Side-chain swaps in a minibinder against a Sphaerobacter N-acetyltransferase domain-containing protein

Starting design: SWERLAEVIVDDDGRVDISEVLEDEGDVAEVFDAEFVNNDGRSSFYFQFGDYLIKLVLSGNKLTVYRRELN

Target: MQAVYLTGPTVYLRAMVEDDKHHAAAWFDSRFPVNAARAEAFLKEKLQGDPWDARWHLLAIVRRSDEAVVGSCRIEFGKQTASLRFHMAPWLDDADVLRAEALELVVPWLRDEHELLVITVEIAADEQRTLAAAEAAGLKAAVRMREAIARAGHRVDLLIYQAVDPKVEADHA

Structure prediction before any mutation:
Amino acid sequence: MQAVYLTGPTVYLRAMVEDDKHHAAAWFDSRFPVNAARAEAFLKEKLQGDPWDARWHLLAIVRRSDEAVVGSCRIEFGKQTASLRFHMAPWLDDADVLRAEALELVVPWLRDEHELLVITVEIAADEQRTLAAAEAAGLKAAVRMREAIARAGHRVDLLIYQAVDPKVEADHA
Amino acid sequence: SWERLAEVIVDDDGRVDISEVLEDEGDVAEVFDAEFVNNDGRSSFYFQFGDYLIKLVLSGNKLTVYRRELN
């Protein structure tokens, strides 16, 4: 798979590589504690997997200043749809800023490189910069899942944002 | 263009099962544990199901299900 490079002022996005297993705590979205062996097995399977599983991709989000992997972006393609999910390293003080920048890079690229009718993004309700970036990129909130996300000592809502092709949206009723 | 498949009344617990309309796929049922967000007087949600794009539109307590073919 040729590398995908989307470059912004603070981060860039690229395809995952084998060495990323050493930084799994930053990018591997898992319910269980992450270790290098689990990350290596996941990357080996994904990077050498069946071409029939090419309907979803994982991009590393890399900070340009120090080349640190700071998160990941998962893209799942349907026939004329794409669904995005971001995961950011839990120790970042600026995760929301970096996620917002990554979203601003990916959404226009999806529009330019694919003829998509719907783009969908999951965003936690307390991720204000990412919510603003989604709005600026032309996505609108469609669904709220109350208290779907656990935080330390409380829960937050999950919002589902969508961009819908104007021709499809206007062609109803 | 869009074909209307069904209208369903959303009850007090907000759960809706449209599996019979979409040929009984469990994945569709999970979508309806959620609250729709109002955008300029309409609440809509789009998703792919098989070779179709599905549109759910909520107005008051009535949920309308539409579909159109994907190419």

The 71-residue binder paired its second strand with the target's Ala142–Arg144 strand through backbone hydrogen bonds. Its third strand lay across target Val118, Val143 and Val164 and reached the Gly78–Thr81 turn, while its N-terminus rested by Val168. Structures and binding outcomes alike came from computation, not measurement. Each candidate was made from, and compared with, the best design so far, called the incumbent. Swapped residues belong to the binder, and their partners to the target.

Candidate 1 carried W2L and Y46H. Trp2 had packed on Val168 and His172 and hydrogen-bonded to the Val168 backbone; Tyr46 had covered Val118 and Val164. Swapping these in left a weaker predicted binder. Leu2, with no side-chain hydrogen-bond donor, lost Val168. His46 kept tyrosine's partners, but its smaller, more polar ring may have suited the valines less.

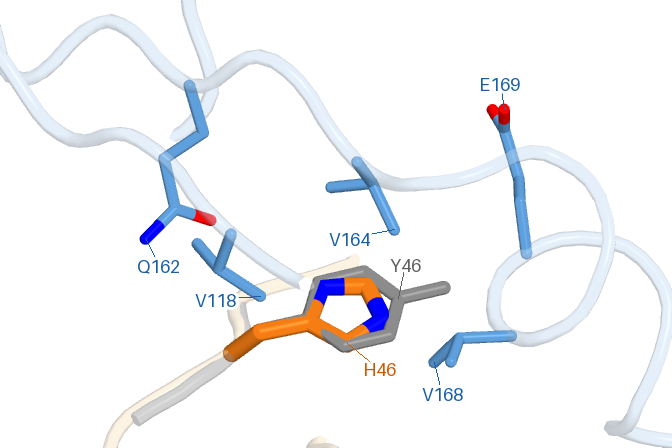
Y46H near target Val118, Gln162 and Val164, with the old side chain gray, the new one orange and target residues blue. The close-ups each come from a single predicted structure, whose polar contacts are dashed; the text counts only contacts that most of the models share.

Candidate 2 combined F36L, L53Y, R68H and N71R. Phe36 had grazed Ala142, Leu53 had packed on Leu117 and Val118, Arg68 had formed a salt bridge with Asp171, and Asn71 had a backbone bond to Gln80. Predicted affinity declined from the incumbent's. Tyr53 traded Leu117 for Thr81, His68 held no steady contact, and the Gln80 bond disappeared. These losses probably added up.

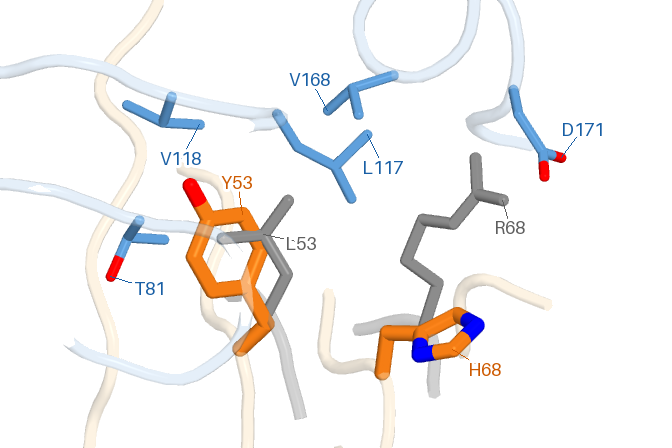
L53Y and R68H with target Thr81, Leu117, Val118 and Asp171.

Candidate 3 introduced F45S, Y46R, R68K and L70F. Phe45 had rested on Val143 and Gln162, Tyr46 on its valines, Arg68 on Val168 and Asp171, and Leu70 on Lys79 and Gln80. Against the target, this variant was predicted to perform far worse, and it could not be placed reliably. Replacing the central aromatic rings with polar groups plausibly removed the interface's hydrophobic core.

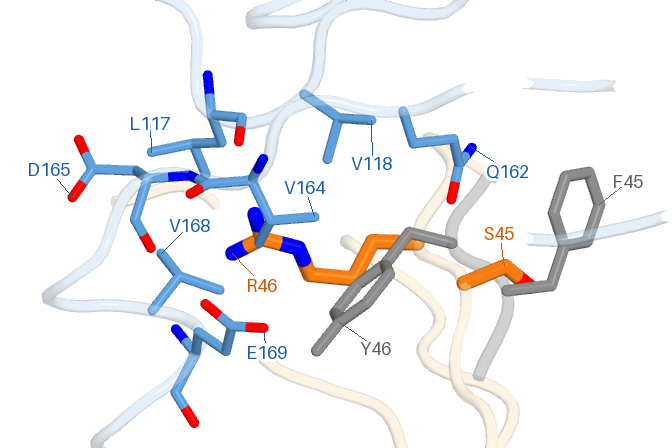
Y46R and F45S laid onto the earlier design's pose, near target Val118, Gln162 and Val164.

Candidate 4 carried S1E, W2F, F36D and Y46I. Ser1 and Phe36 had only brushed Asp171 and Ala142, whereas Trp2 had engaged Val168 and Tyr46 the valine patch. The set was predicted to be detrimental to binding. Phe2 and Ile46 still packed on their valines, but Glu1 put like charge beside Asp171, and the strand-pairing bonds vanished. Aspartate favors strands poorly, so Asp36 may have loosened that edge.

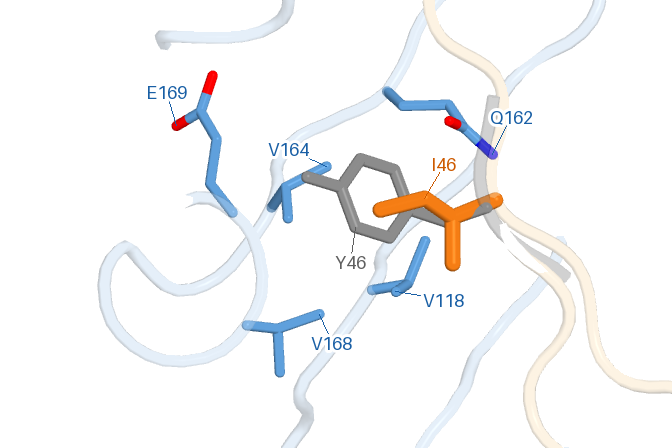
Y46I with target Val118, Gln162 and Val164.

Candidate 5 paired L53F with N71H, replacing the leucine on Leu117 and Val118 and the asparagine bonded to Gln80. The swaps weakened modelled binding. Phe53 reached Gln80, Thr81 and Val168 but left Val118, and His71 lost the Gln80 bond. Binder Gln48 also lost its bond to Thr81, suggesting that the larger ring crowded its neighbors.

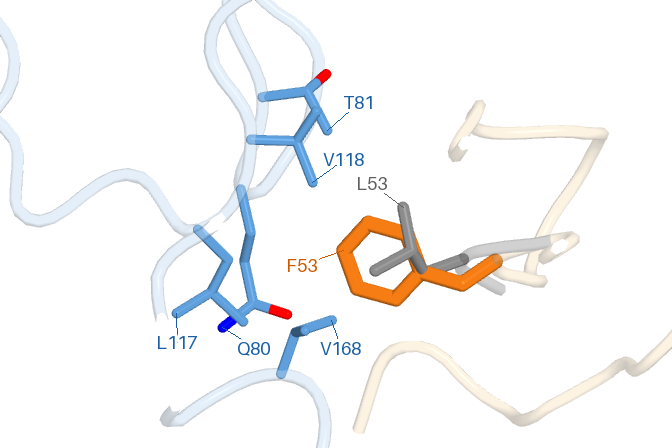
L53F among target Gln80, Thr81, Leu117, Val118 and Val168.

Candidate 6 carried E35Q and Y46G. Glu35 had paired with the Arg144 backbone and formed a salt bridge with Arg146; Tyr46 had covered Val118 and Val164. Computed affinity fell sharply, and no dependable pose emerged. Glutamine removed a complementary charge, while glycine probably both uncovered the valines and destabilized the binder's strand.

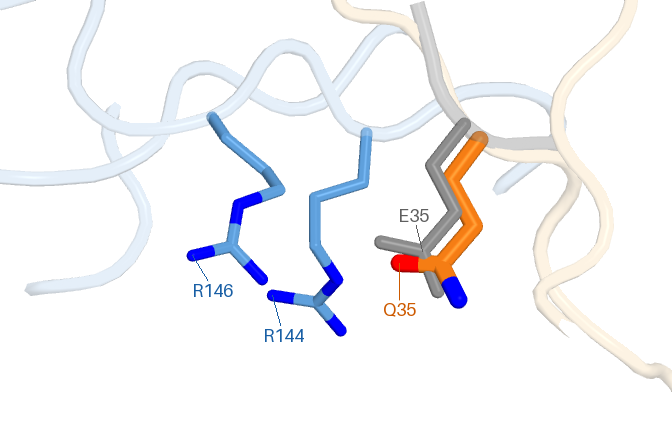
E35Q beside target Arg144 and Arg146.

Candidate 7 made two conservative swaps, W2Y and L53I, at the residues touching Val168 and His172, and Leu117 and Val118, respectively. It performed worse than the incumbent in the predictions. Tyr2 reproduced tryptophan's contacts, but Ile53 kept only Leu117. Leucine's particular shape may have been needed to span both partners.

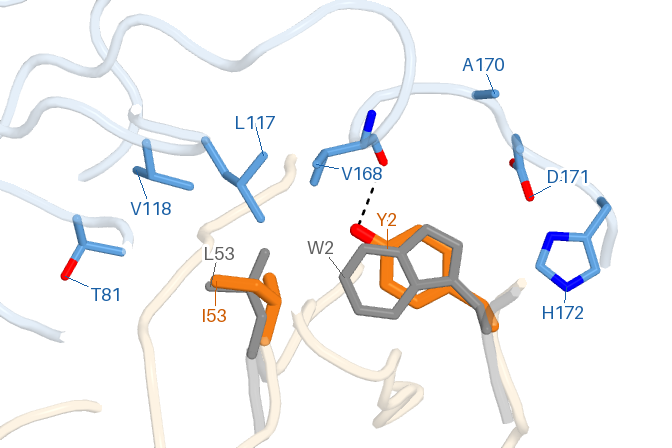
W2Y and L53I with target Leu117, Val118, Val168 and His172.

Candidate 8 combined N39M, R42S, Y46S and D51W. Asn39 had bonded to the Ala141 backbone, Arg42 had skimmed His172, Tyr46 had covered the valines, and Asp51 had paired with Lys79. These swaps were predicted to be strongly detrimental, leaving the pose uncertain. Serine was probably too small and polar for the valine patch, and tryptophan could not replace the salt bridge.

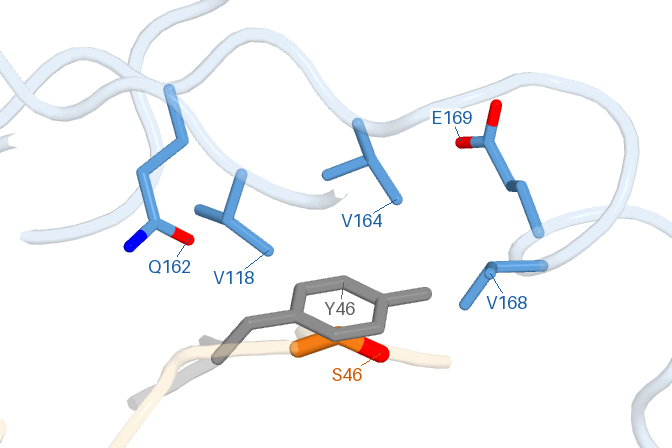
Y46S laid onto the earlier design's pose, near target Val118, Gln162 and Val164.

Candidate 9 carried E35Q, F36M, N39D and L70E. The old residues had touched Arg144 and Arg146, Ala142 (lightly), Ala141, and Lys79 and Gln80, respectively. The swaps left a weaker predicted binder. Gln35 preserved strand pairing but lost the Arg146 salt bridge, and Asp39, lacking an amide donor, lost Ala141. Glu70's new bond to the Gln80 backbone apparently did not compensate.

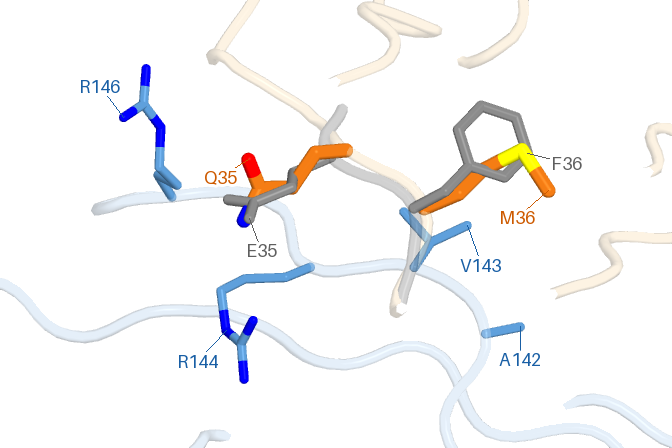
E35Q and F36M along target Ala142, Val143, Arg144 and Arg146.

Candidate 10 paired R68L with N71W. Arg68 had engaged Val168 and Asp171, and Asn71 the Gln80 turn residue. Predicted affinity stayed about level with the incumbent's, and the swaps were not kept. Leu68 gave up the salt bridge, while Trp71 retained the backbone bond and packed on Gln80 and Leu117. Either the effects offset each other or neither mattered much.

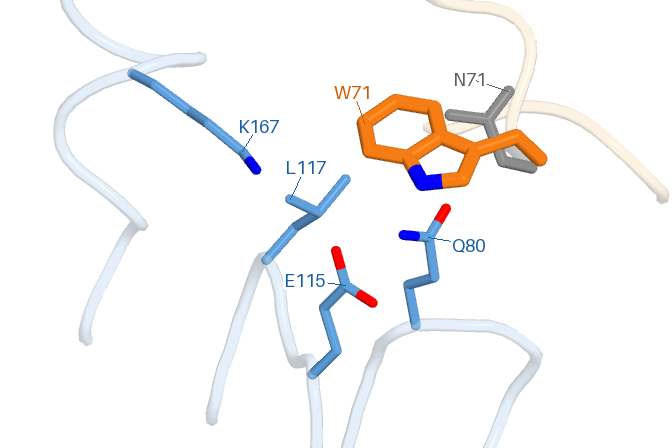
N71W near target Gln80 and Leu117.

Candidate 11 carried W2I and F45K, exchanging the rings that had rested on Val168 and His172, and on Val143 and Gln162. Its modelled performance was far worse, with no trustworthy placement. Lysine probably made a poor cover for hydrophobic Val143. Serine at this position had accompanied a similar drop, although neither swap was tested alone.

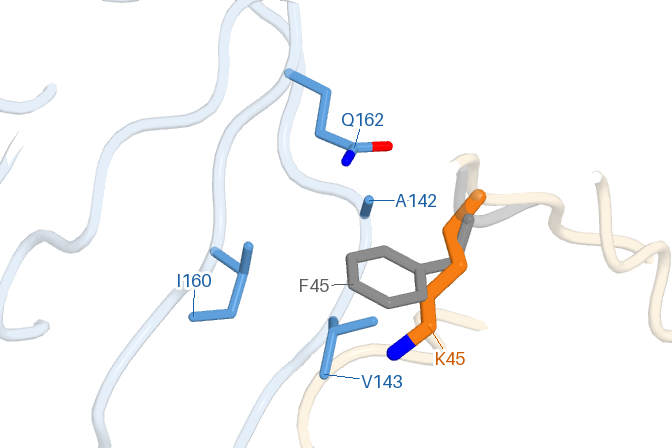
F45K laid onto the earlier design's pose, near target Val143, Ile160 and Gln162.

Candidate 12 combined N39P, S44K, Q48E and K55A. Asn39 had bonded to Ala141 and Gln48 to Lys79 and Thr81; Ser44 and Lys55 had grazed Ala142 and His172. The set was predicted to be roughly neutral, and the incumbent stayed. Lys44 formed a salt bridge with Glu169, and Glu48 added packing and a bond to the Gln80 backbone. These gains may have balanced Pro39's loss of contact.

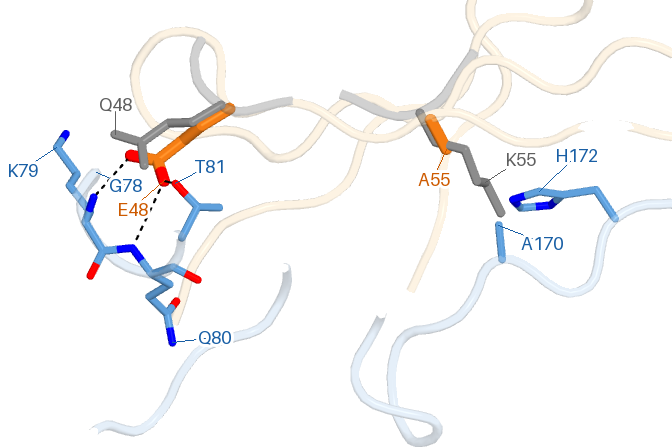
Q48E and K55A with the target's Gly78–Thr81 turn, Ala170 and His172.

Candidate 13 carried Y46H and Q48W, altering the tyrosine on the valines and the glutamine bonded to Lys79 and Thr81. Swapping them in weakened predicted binding. His46 again kept its partners. Trp48 packed on Gly78 and Thr81 without hydrogen bonds, and binder Asp51 lost its salt bridge with Lys79. The turn seemed to prefer a slim polar partner.

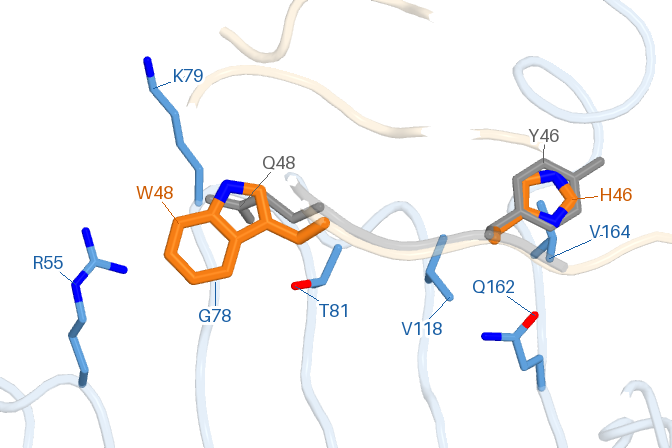
Y46H and Q48W with target Gly78, Lys79, Thr81, Val118 and Val164.

Candidate 14 paired A34V with K55R. Ala34 had lightly touched Val143, Arg144 and Met145, and Lys55 had just reached His172. Predicted affinity improved, and this became the incumbent. Val34 packed on Val143 and Met145, while Arg55 bonded to the Asp171 backbone. Valine's bulk and strand preference, arginine's reach, or both may have helped.

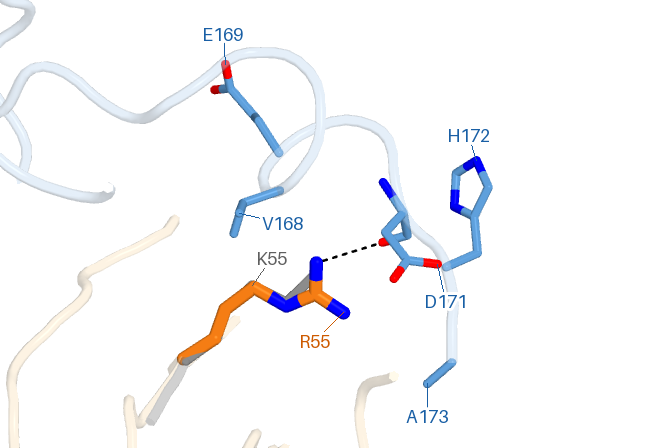
K55R near target Val168, Asp171 and His172.

Candidate 15 added R15L and V31Y, at loop positions that had made no steady target contact. It was predicted to perform better, and both swaps were carried forward. Tyr31 reached Ile160, and binder Phe32 settled on Met145, plausibly extending the hydrophobic interface, although binder Arg68 lost its salt bridge. Leu15 stayed off the target, so contacts could not explain any contribution from it.

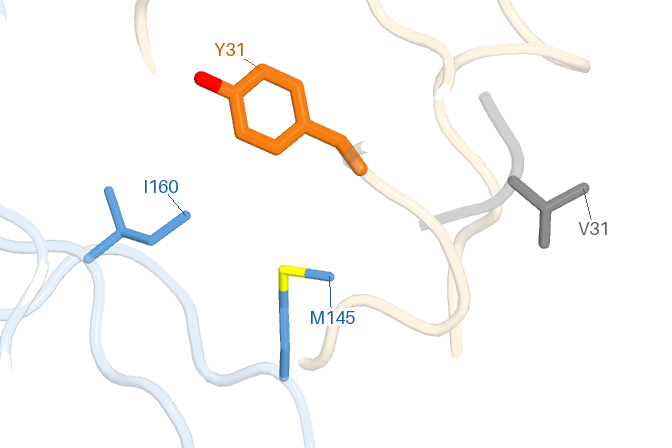
V31Y near target Met145 and Ile160, with the old binder laid onto the new pose.

Candidate 16 combined W2F, A6K, F32G and Q48E. Trp2 had packed on Val168, Asp171 and Ala173, Ala6 had no steady partner, Phe32 had touched Met145, and Gln48 had bonded to the turn. The set was predicted to benefit binding and was kept. Phe2 made a backbone bond to Asp171, Glu48 added the Gln80 bond, and binder Arg68 regained its salt bridge; Lys6 and Gly32 had no steady partners. W2F and Q48E had each appeared earlier without an overall gain, so neither could be credited alone.

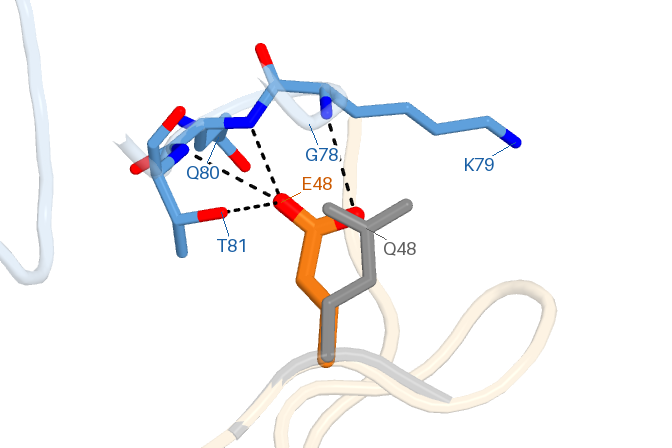
Q48E against target Gly78, Lys79, Gln80 and Thr81.

Candidate 16 was the best design overall, with a confidently modelled interface and far better predicted binding than the start. It carried W2F, A6K, R15L, V31Y, F32G, A34V, Q48E and K55R.

Final design: SFERLKEVIVDDDGLVDISEVLEDEGDVAEYGDVEFVNNDGRSSFYFEFGDYLIRLVLSGNKLTVYRRELN

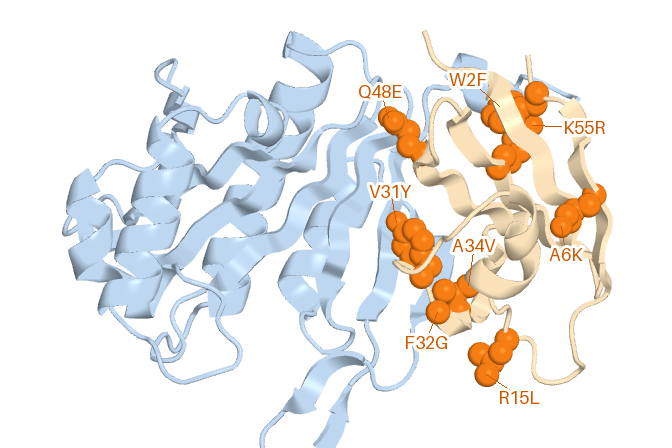
The final complex, with the target pale blue, the binder pale orange and side chains that differ from the start as orange spheres.

Because the swaps came in groups, preferences at single positions remain inferences. The predictions favor a hydrophobic center: binder Phe45 on target Val143 and Ile160, Tyr46 on Val118, Val164 and Val168, and Leu53 across Leu117 and Val118. Beside it, they favor an intact pairing strand, with valines at binder positions 34 and 37 and Glu35 facing target Arg144 and Arg146.

At the rim, the favored binder residues are glutamate or glutamine at 48 for the Gly78–Thr81 turn, Asp51 for Lys79, Arg55 for the backbone near Asp171, and an aromatic at 2 for Val168. Binder positions 39, 68 and 71 appeared more tolerant. The predictions argue most strongly against small or charged residues at 45 and 46, and also against reshaping Leu53, adding bulk at 48, or placing acids at 1 and 36.